The target was a glutamine amidotransferase domain-containing protein from Chloroflexota, or possibly one domain of it.

Target sequence: MRLGILNACSPADEAEFGTEEFTTFQAFFALAEHNFVLTEYRITEGHFPATPHECDGYLITGSPKGVYDDEPWIKPLEAFINRCYEAQQKLVGICFGHQMLAHALGGRTEKSDKGWGIGLRQFEILEQRPWMNPPLEKGALYFAHQDQVMQLPPNAQLLAGDSFCPNTMFTMGNQVLGVQGHPEFTRSYMGAIVELLRPYMDETTTQEGLASLEQGAADNKVMAQWIVNFLQAD

Starting minibinder: LSVEDLKGLTRFQRFAIMILLKAIEHGQSVEIVRERARHLAKAVRDEGESEATDRAVRVLSEIYEMFASGEESNMEIFERLYNYLR

The two are predicted to dock like this:
């Protein structure tokens, strides 16, 4: 299966956040057994697949940008998402990608008045789908976001959430999957991100984020398996 | 402590060190820099054990110790390290 990674981080974003998104997602998918061939598309530089059929499915990464920002690549991304949706292509969105899928497909994403979702956070699994194997009743992921999906797209199904982030995971049929958390983050990277973002957060938020890293482990491996199963399901 | 001590570090380790150097550049107190150095060292150590990990943890500690010493000449060293890393 050819999986296109739509990298929503510019080279400058990657330098600022100490990441290489393509390498990070290669490591993420290695947590599960898969036969994917990953191809990177640097969409912030205008590098999109020629058609929705160039790959067998697509994953949209996180970004420090919001769906509402005036970046020259966001409207083209919105258009590409809609073309993929009409072409029955599989779409997965992580953090910004989750928000962008909701935005592009008739939902609404905004900066939340609740502030930062940061650190290791638990959420309820509200609905089980066949590809959610192994099953969880509660999930835990690393989070780093101020924006939230405020309204799901029409025909979307809510899969997971909590009182802070009610729309943590959603699907549209067997075609679209959005996840607000970062299943590709490691504990070490999450710790550095809390420190990077400290100047933009109040002390309580920072200390809760740091303390969360001692409270348990993220379900990264389960999430990798769920995303692989989702992409492979008919 | 010099640019030589930064050679061979991973992108993540360089990122962690750069975060601490930014805290110093922004005029944060010795107490705050100490706390941040400790947290960044823990984040680096969570990568797992290696020679590069041990060196990155040592660099974070030395940056804090040099800053805590109050020597004004250390600020020029920190600027050289930051310019190498960015």
């Amino acid at each position: 299966m050819r999986l296109g990674i739509l990298n929503a981080c510019s080279p400058a974003d990657e330098a600022e956040f100490g990441t290489e998104e393509f390498t990070t997602f290669q490591a993420f998918f290695a947590l599960a057994e898969h036969n994917f061939v990953l191809t990177e598309y640097r969409i912030t530089e205008g590098h999109f697949p020629a058609t929705p059929h160039e790959c067998d499915g697509y994953l949209i990464t996180g970004s420090p940008k919001g769906v509402y920002d005036d970046e020259p690549w966001i409207k083209p991304l919105e258009a590409f998402i809609n073309r993929c949706y009409e072409a029955q292509q599989k779409l997965v969105g992580i953090c910004f990608g989750h928000q962008m899928l909701a935005h592009a497909l008739g939902g609404r994403t905004e900066k939340s008045d609740k502030g930062w979702g940061i650190g290791l956070r638990q959420f309820e699994i509200l609905e089980q789908r066949p590809w959610m194997n192994p099953p969880l009743e509660k999930g835990a992921l690393y989070f780093a976001h101020q924006d939230q999906v405020m309204q799901l797209p029409p025909n979307a199904q809510l899969l997971a959430g909590d009182s802070f982030c009610p729309n943590t995971m959603f699907t549209m049929g067997n075609q679209v999957l959005g996840v607000q958390g970062h299943p590709e983050f490691t504990r070490s990277y999450m710790g550095a991100i809390v420190e990077l973002l400290r100047p933009y957060m109040d002390e309580t938020t920072t200390q809760e984020g740091l303390a969360s890293l001692e409270q348990g482990a993220a379900d990264n491996k389960v999430m990798a398996q769920w995303i692989v199963n989702f992409l492979q399901a008919d | 402590l010099s640019v030589e001590d930064l050679k061979g570090l991973t992108r993540f380790q360089r990122f962690a060190i750069m975060i601490l150097l930014k805290a110093i550049e922004h005029g944060q107190s010795v107490e705050i820099v100490r706390e941040r150095a400790r947290h960044l060292a823990k984040a680096v150590r969570d990568e797992g054990e290696s020679e590069a990990t041990d060196r990155a943890v040592r660099v974070l500690s030395e940056i804090y110790e040099m800053f805590a010493s109050g020597e004004e000449s250390n600020m020029e060293i920190f600027e050289r390290l930051y310019n190498y890393l960015r």

All structures and binding effects described here were predicted by computer, not measured.

The first trial changed the binder's glutamine 28 to methionine, and predicted affinity sank far below that of the starting design, which remained the parent sequence. Gln28 sat in a loop with no lasting hold on the target, whereas methionine reached the target's Arg198 and Pro199. Elsewhere, though, the binder's His39 stopped resting against target Glu195 and Leu210, and its Asp46 lost touch with target Ser188. Those losses may have outweighed the gain.

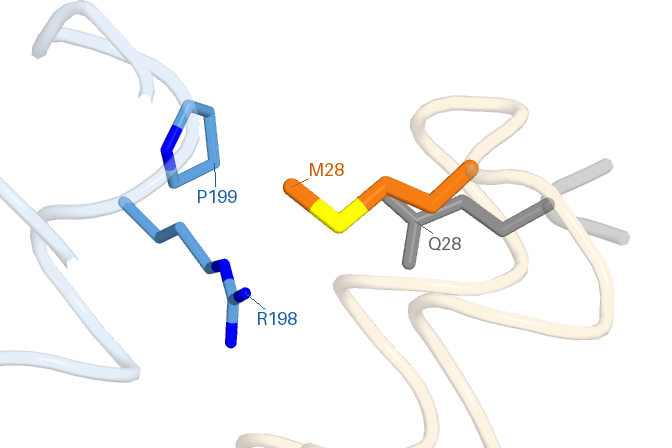
Glutamine 28 to methionine beside target Arg198 and Pro199, with the old side chain in gray, the new one in orange and target residues in blue. Here and below, any dashes link polar atoms that lie close in one sampled model; the text goes by what most predictions agree on, which may be fewer bonds.

Mutating isoleucine 19 to lysine severely compromised predicted affinity. Ile19, on the binder's first helix, had nestled against the target's Ala192, Glu195 and Leu196. The lysine variant could not be placed reliably on the target. Burying a charge beside alanine and leucine was probably too costly, even with a glutamate nearby.

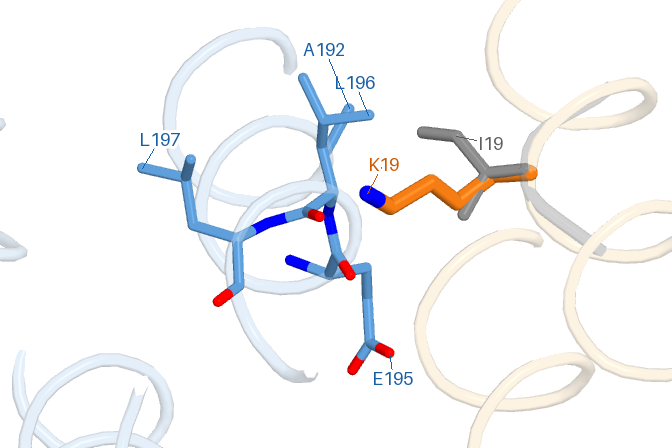
Isoleucine 19 to lysine, overlaid on the parent's pose, with target Ala192, Glu195, Leu196 and Leu197.

When glutamate 47 was changed to glutamine, the computed verdict for binding was a large impairment. Both side chains, on the binder's second helix, only grazed target Ser188. The binder's Arg11 gained a hydrogen bond to the backbone of target Thr19, while its Asp46 came away from Ser188. The missing negative charge may have mattered, but these small shifts did not explain so large a drop.

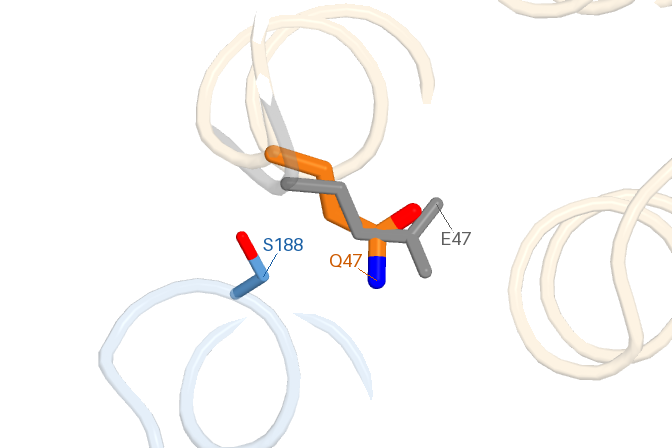
Glutamate 47 to glutamine, with target Ser188.

The isoleucine 19 to valine variant's predicted affinity fell below that of the parent sequence. Valine, one carbon smaller, still met the target's Glu195 and Leu196 but no longer reached Ala192. The binder's second helix picked up contacts, including one from Leu40 to that same alanine, yet these apparently could not replace the fit of isoleucine.

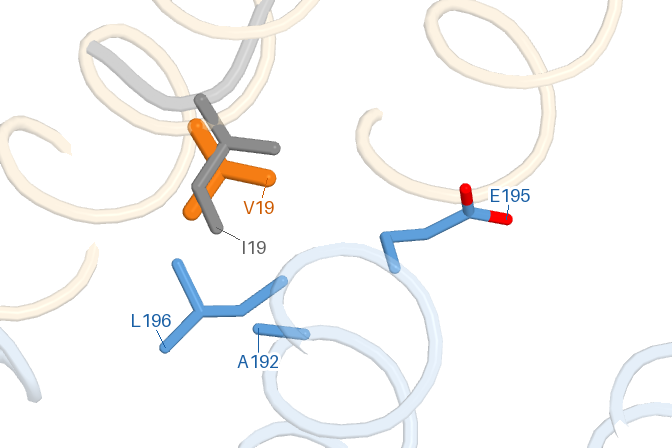
Isoleucine 19 to valine, with target Ala192, Glu195 and Leu196.

Changing alanine 43 to leucine greatly improved predicted affinity, and this variant became the parent sequence. From the binder's second helix, alanine had touched only target Gly191. Leucine spread across the target's Ser188, Gly191 and Ala192, and its backbone formed a hydrogen bond to Ser188. Such small residues leave room on a helix face, which a larger nonpolar side chain plausibly filled. The gain came even though the binder's Glu35 lost its salt bridge to target Arg198 and its hydrogen bond to target Gln207.

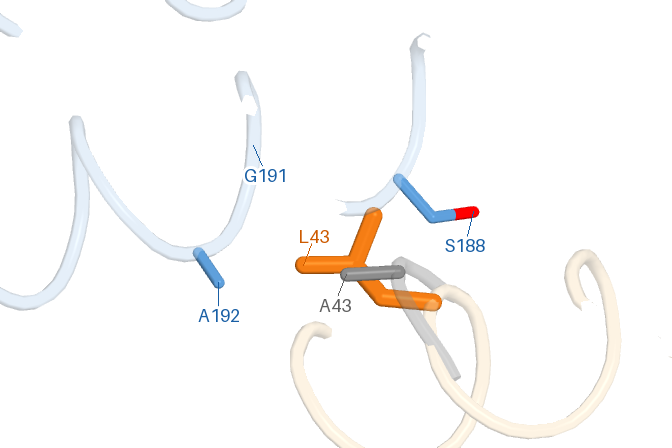
Alanine 43 to leucine, with target Ser188, Gly191 and Ala192.

Glutamine 28 to methionine was tried again on the new parent sequence, and the prediction for binding was essentially no change. This time the loop methionine touched only target Pro199. The binder's His26 also met that proline, and its Lys22 and Glu35 formed salt bridges with target Glu16 and Arg198, respectively. The mutation was not kept, but its effect evidently depended on the surrounding sequence.

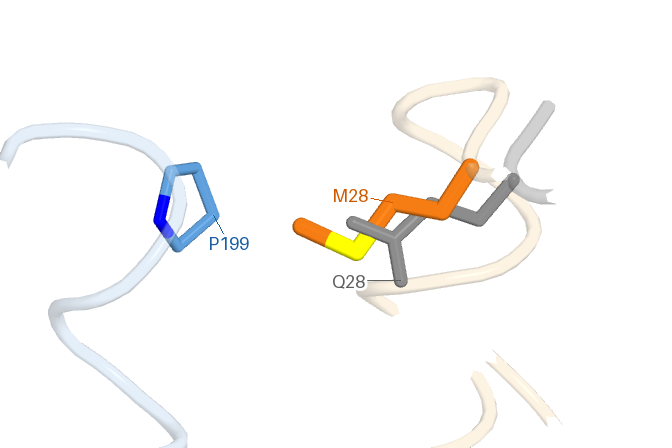
Glutamine 28 to methionine, with target Pro199.

With phenylalanine 15 mutated to arginine, expected affinity dropped far below the parent's. Phe15, on the binder's first helix, had sat among the target's Phe17, Gly18, Tyr189, Ala192, Ile193 and Leu196. No dependable bound structure emerged for the arginine variant, most likely because this greasy pocket offered little to offset a buried charge.

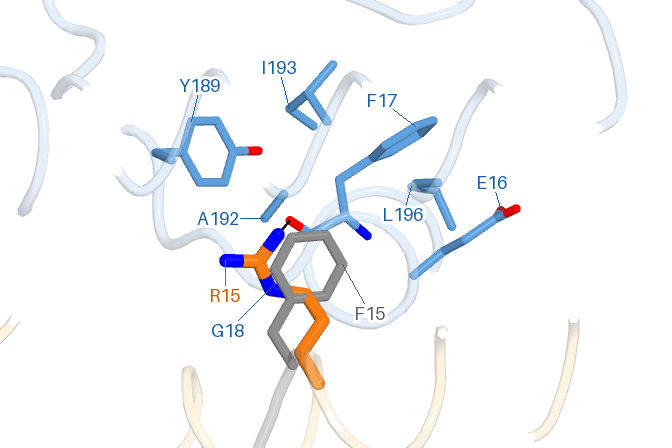
Phenylalanine 15 to arginine, with target residues including Phe17, Tyr189, Ile193 and Leu196.

Phenylalanine 12 to tyrosine left modelled affinity badly compromised. The original ring, also on the first helix, lay against target Ser188, Tyr189 and Ala192. Tyrosine added a hydrogen bond to the Ser188 backbone but gave up Tyr189, and the binder's Leu43 lost both its backbone hydrogen bond and its contact with Ala192. Making room for one hydroxyl group seemed to disturb the neighboring fit.

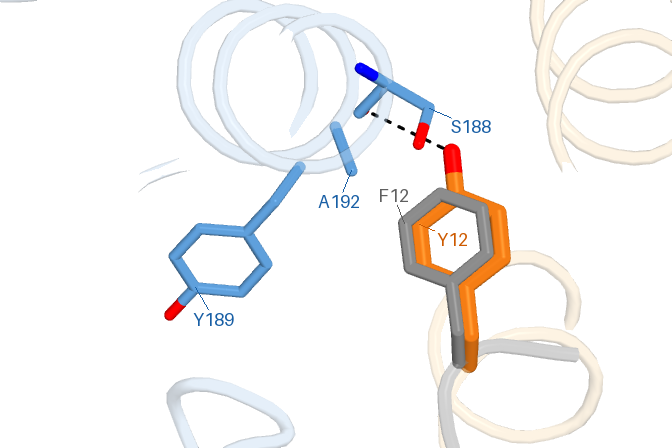
Phenylalanine 12 to tyrosine, with target Ser188, Tyr189 and Ala192.

When leucine 43 was changed to histidine, binding was predicted to suffer heavily. Histidine kept the backbone hydrogen bond and the contacts with target Ser188 and Gly191, but missed Ala192, as alanine had. A flat, polar ring was presumably a poorer match for this patch than leucine's branched hydrocarbon.

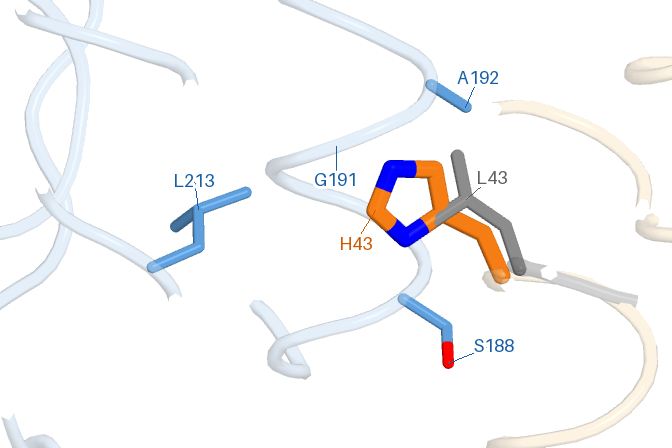
Leucine 43 to histidine, with target Ser188, Gly191, Ala192 and Leu213.

The histidine 39 to tryptophan variant's computed affinity came in below the parent's. His39, on the binder's second helix, had both leaned on target Glu195 and hydrogen-bonded to it. Tryptophan stayed against the glutamate and reached target Leu210, but the hydrogen bond disappeared, and the binder's Arg36 no longer lay against target Arg198. The polar bond may have been worth more than the extra bulk.

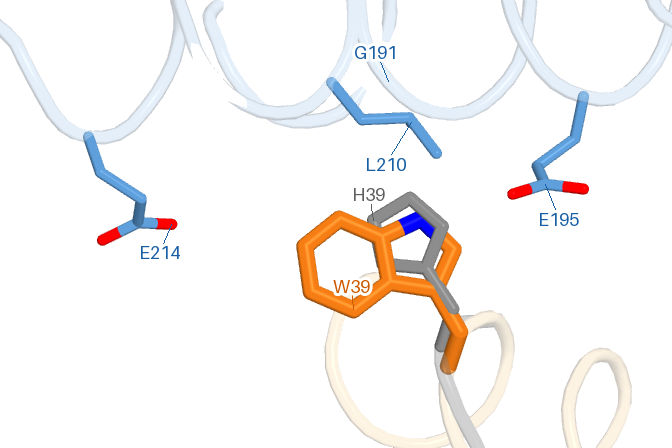
Histidine 39 to tryptophan, with target Gly191, Glu195, Leu210 and Glu214.

Lysine 42 to arginine left predicted affinity about unaltered and was not carried forward. This second-helix lysine had formed a salt bridge with target Glu214 while sitting near the positive charge of target Arg187. Arginine engaged neither consistently, so losing an attraction and a repulsion together may have evened out.

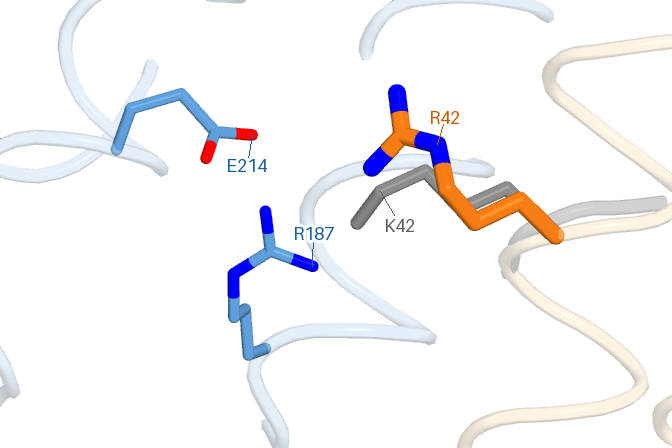
Lysine 42 to arginine, with target Arg187 and Glu214.

For isoleucine 19 to methionine, the computed verdict was much weaker binding. Isoleucine's seat against target Ala192, Glu195 and Leu196 gave way to an uncertain placement of the binder, leaving no new contacts to interpret. Methionine is nonpolar too, so alongside lysine and valine this suggested that the site needed isoleucine's size and branched shape as well as its greasiness.

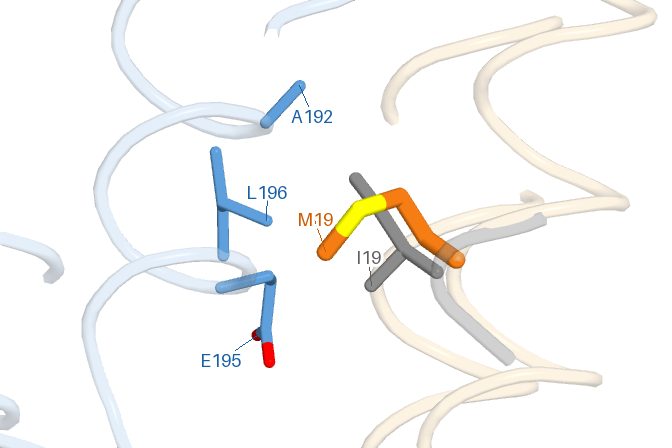
Isoleucine 19 to methionine, with target Ala192, Glu195 and Leu196.

The valine 30 to isoleucine variant's expected affinity stayed roughly level with that of the parent sequence, which was retained. Neither side chain at this second-helix position made persistent contact with the target, so an extra carbon probably had little to act on.

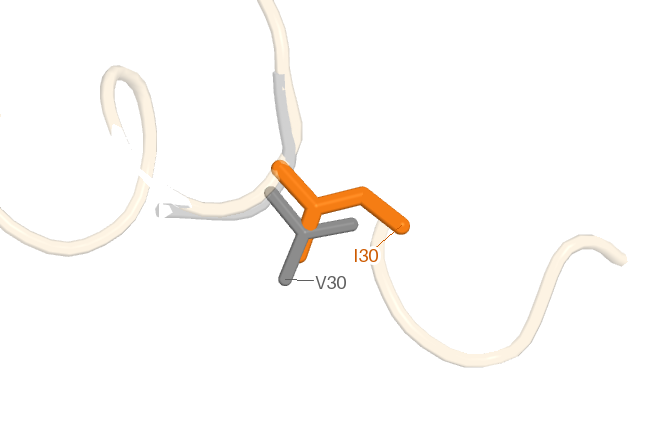
Valine 30 to isoleucine, with no target residue near enough to show.

Mutating arginine 36 to threonine improved predicted affinity, giving a new parent sequence. Arg36, on the binder's second helix, had made a salt bridge with target Glu195 and a hydrogen bond to its backbone, but it also pressed against the like-charged target Arg198. Threonine touched and hydrogen-bonded to Glu195 without that repulsion. Meanwhile, the binder's Lys22 paired with target Glu16, and its His26 met target Pro199 and hydrogen-bonded to Tyr200. A smaller, neutral residue may have let the binder settle differently, enough to outweigh the loss of its Leu43 backbone hydrogen bond and its Phe12 contact with target Tyr189.

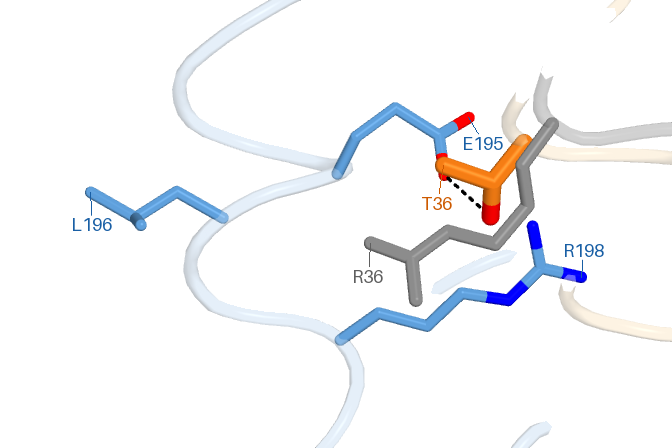
Arginine 36 to threonine, with target Glu195, Leu196 and Arg198.

When glutamate 35 was changed to alanine, the forecast for binding was little or no change, and the glutamate was kept. From the second helix it had formed a salt bridge with target Arg198 while lying near the negative charge of target Glu203. Alanine did neither, and the two effects perhaps cancelled.

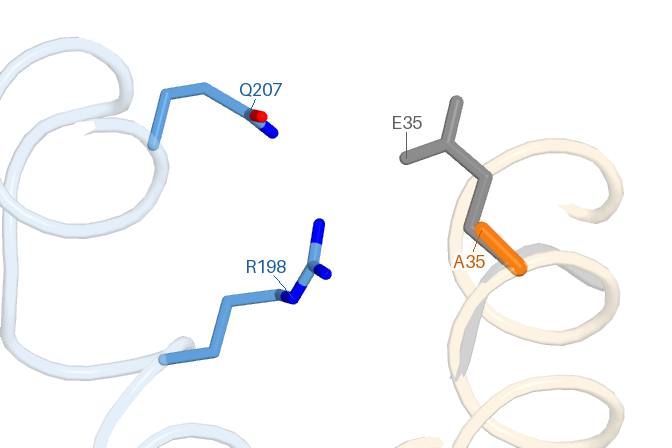
Glutamate 35 to alanine, with target Arg198 and Gln207.

With arginine 11 mutated to lysine, modelled affinity held about level with the parent's, and the mutation was not adopted. On the binder's first helix, lysine preserved the contact and salt bridge with target Glu20 but dropped arginine's contacts with Gly18 and Thr19. Those extra contacts apparently added little.

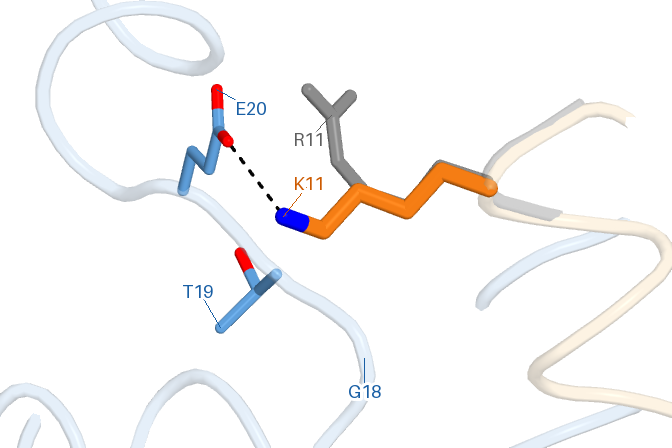
Arginine 11 to lysine, with target Gly18, Thr19 and Glu20.

The best design overall carried two mutations, alanine 43 to leucine and arginine 36 to threonine. It was predicted to bind far better than the starting design, and its interface was modelled with confidence.

Final sequence: LSVEDLKGLTRFQRFAIMILLKAIEHGQSVEIVRETARHLAKLVRDEGESEATDRAVRVLSEIYEMFASGEESNMEIFERLYNYLR

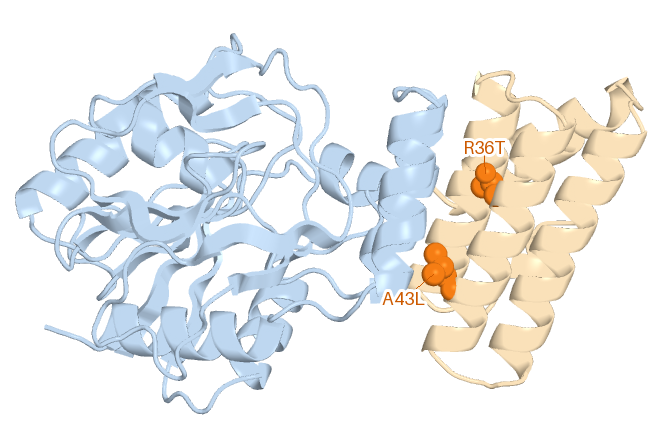
The whole final complex, with the target in pale blue, the binder in pale orange and its changed side chains, Thr36 and Leu43, as orange spheres.

Against this target, the predictions favored a closely fitted nonpolar core on the helix bearing the target's Ser188, Ala192 and Leu196. On the binder, that meant phenylalanine at 12 and 15, isoleucine at 19, and a leucine at 43 that covered both target Gly191 and Ala192. Beside the core, they favored modestly sized hydrogen-bonding partners for target Glu195, supplied by the binder's Thr36 and His39. Binder positions 11, 30, 35 and 42 each tolerated the one substitution tried, with either positive residue serving opposite target Glu20. Glutamate was strongly preferred to glutamine at binder position 47, for unclear reasons.

The changes to avoid in the binder, by these predictions, were a positive charge at 15 or 19, a shorter or unbranched side chain at 19, an added hydroxyl at 12, a polar ring at 43, tryptophan at 39, and an arginine at 36 crowding the target's Arg198.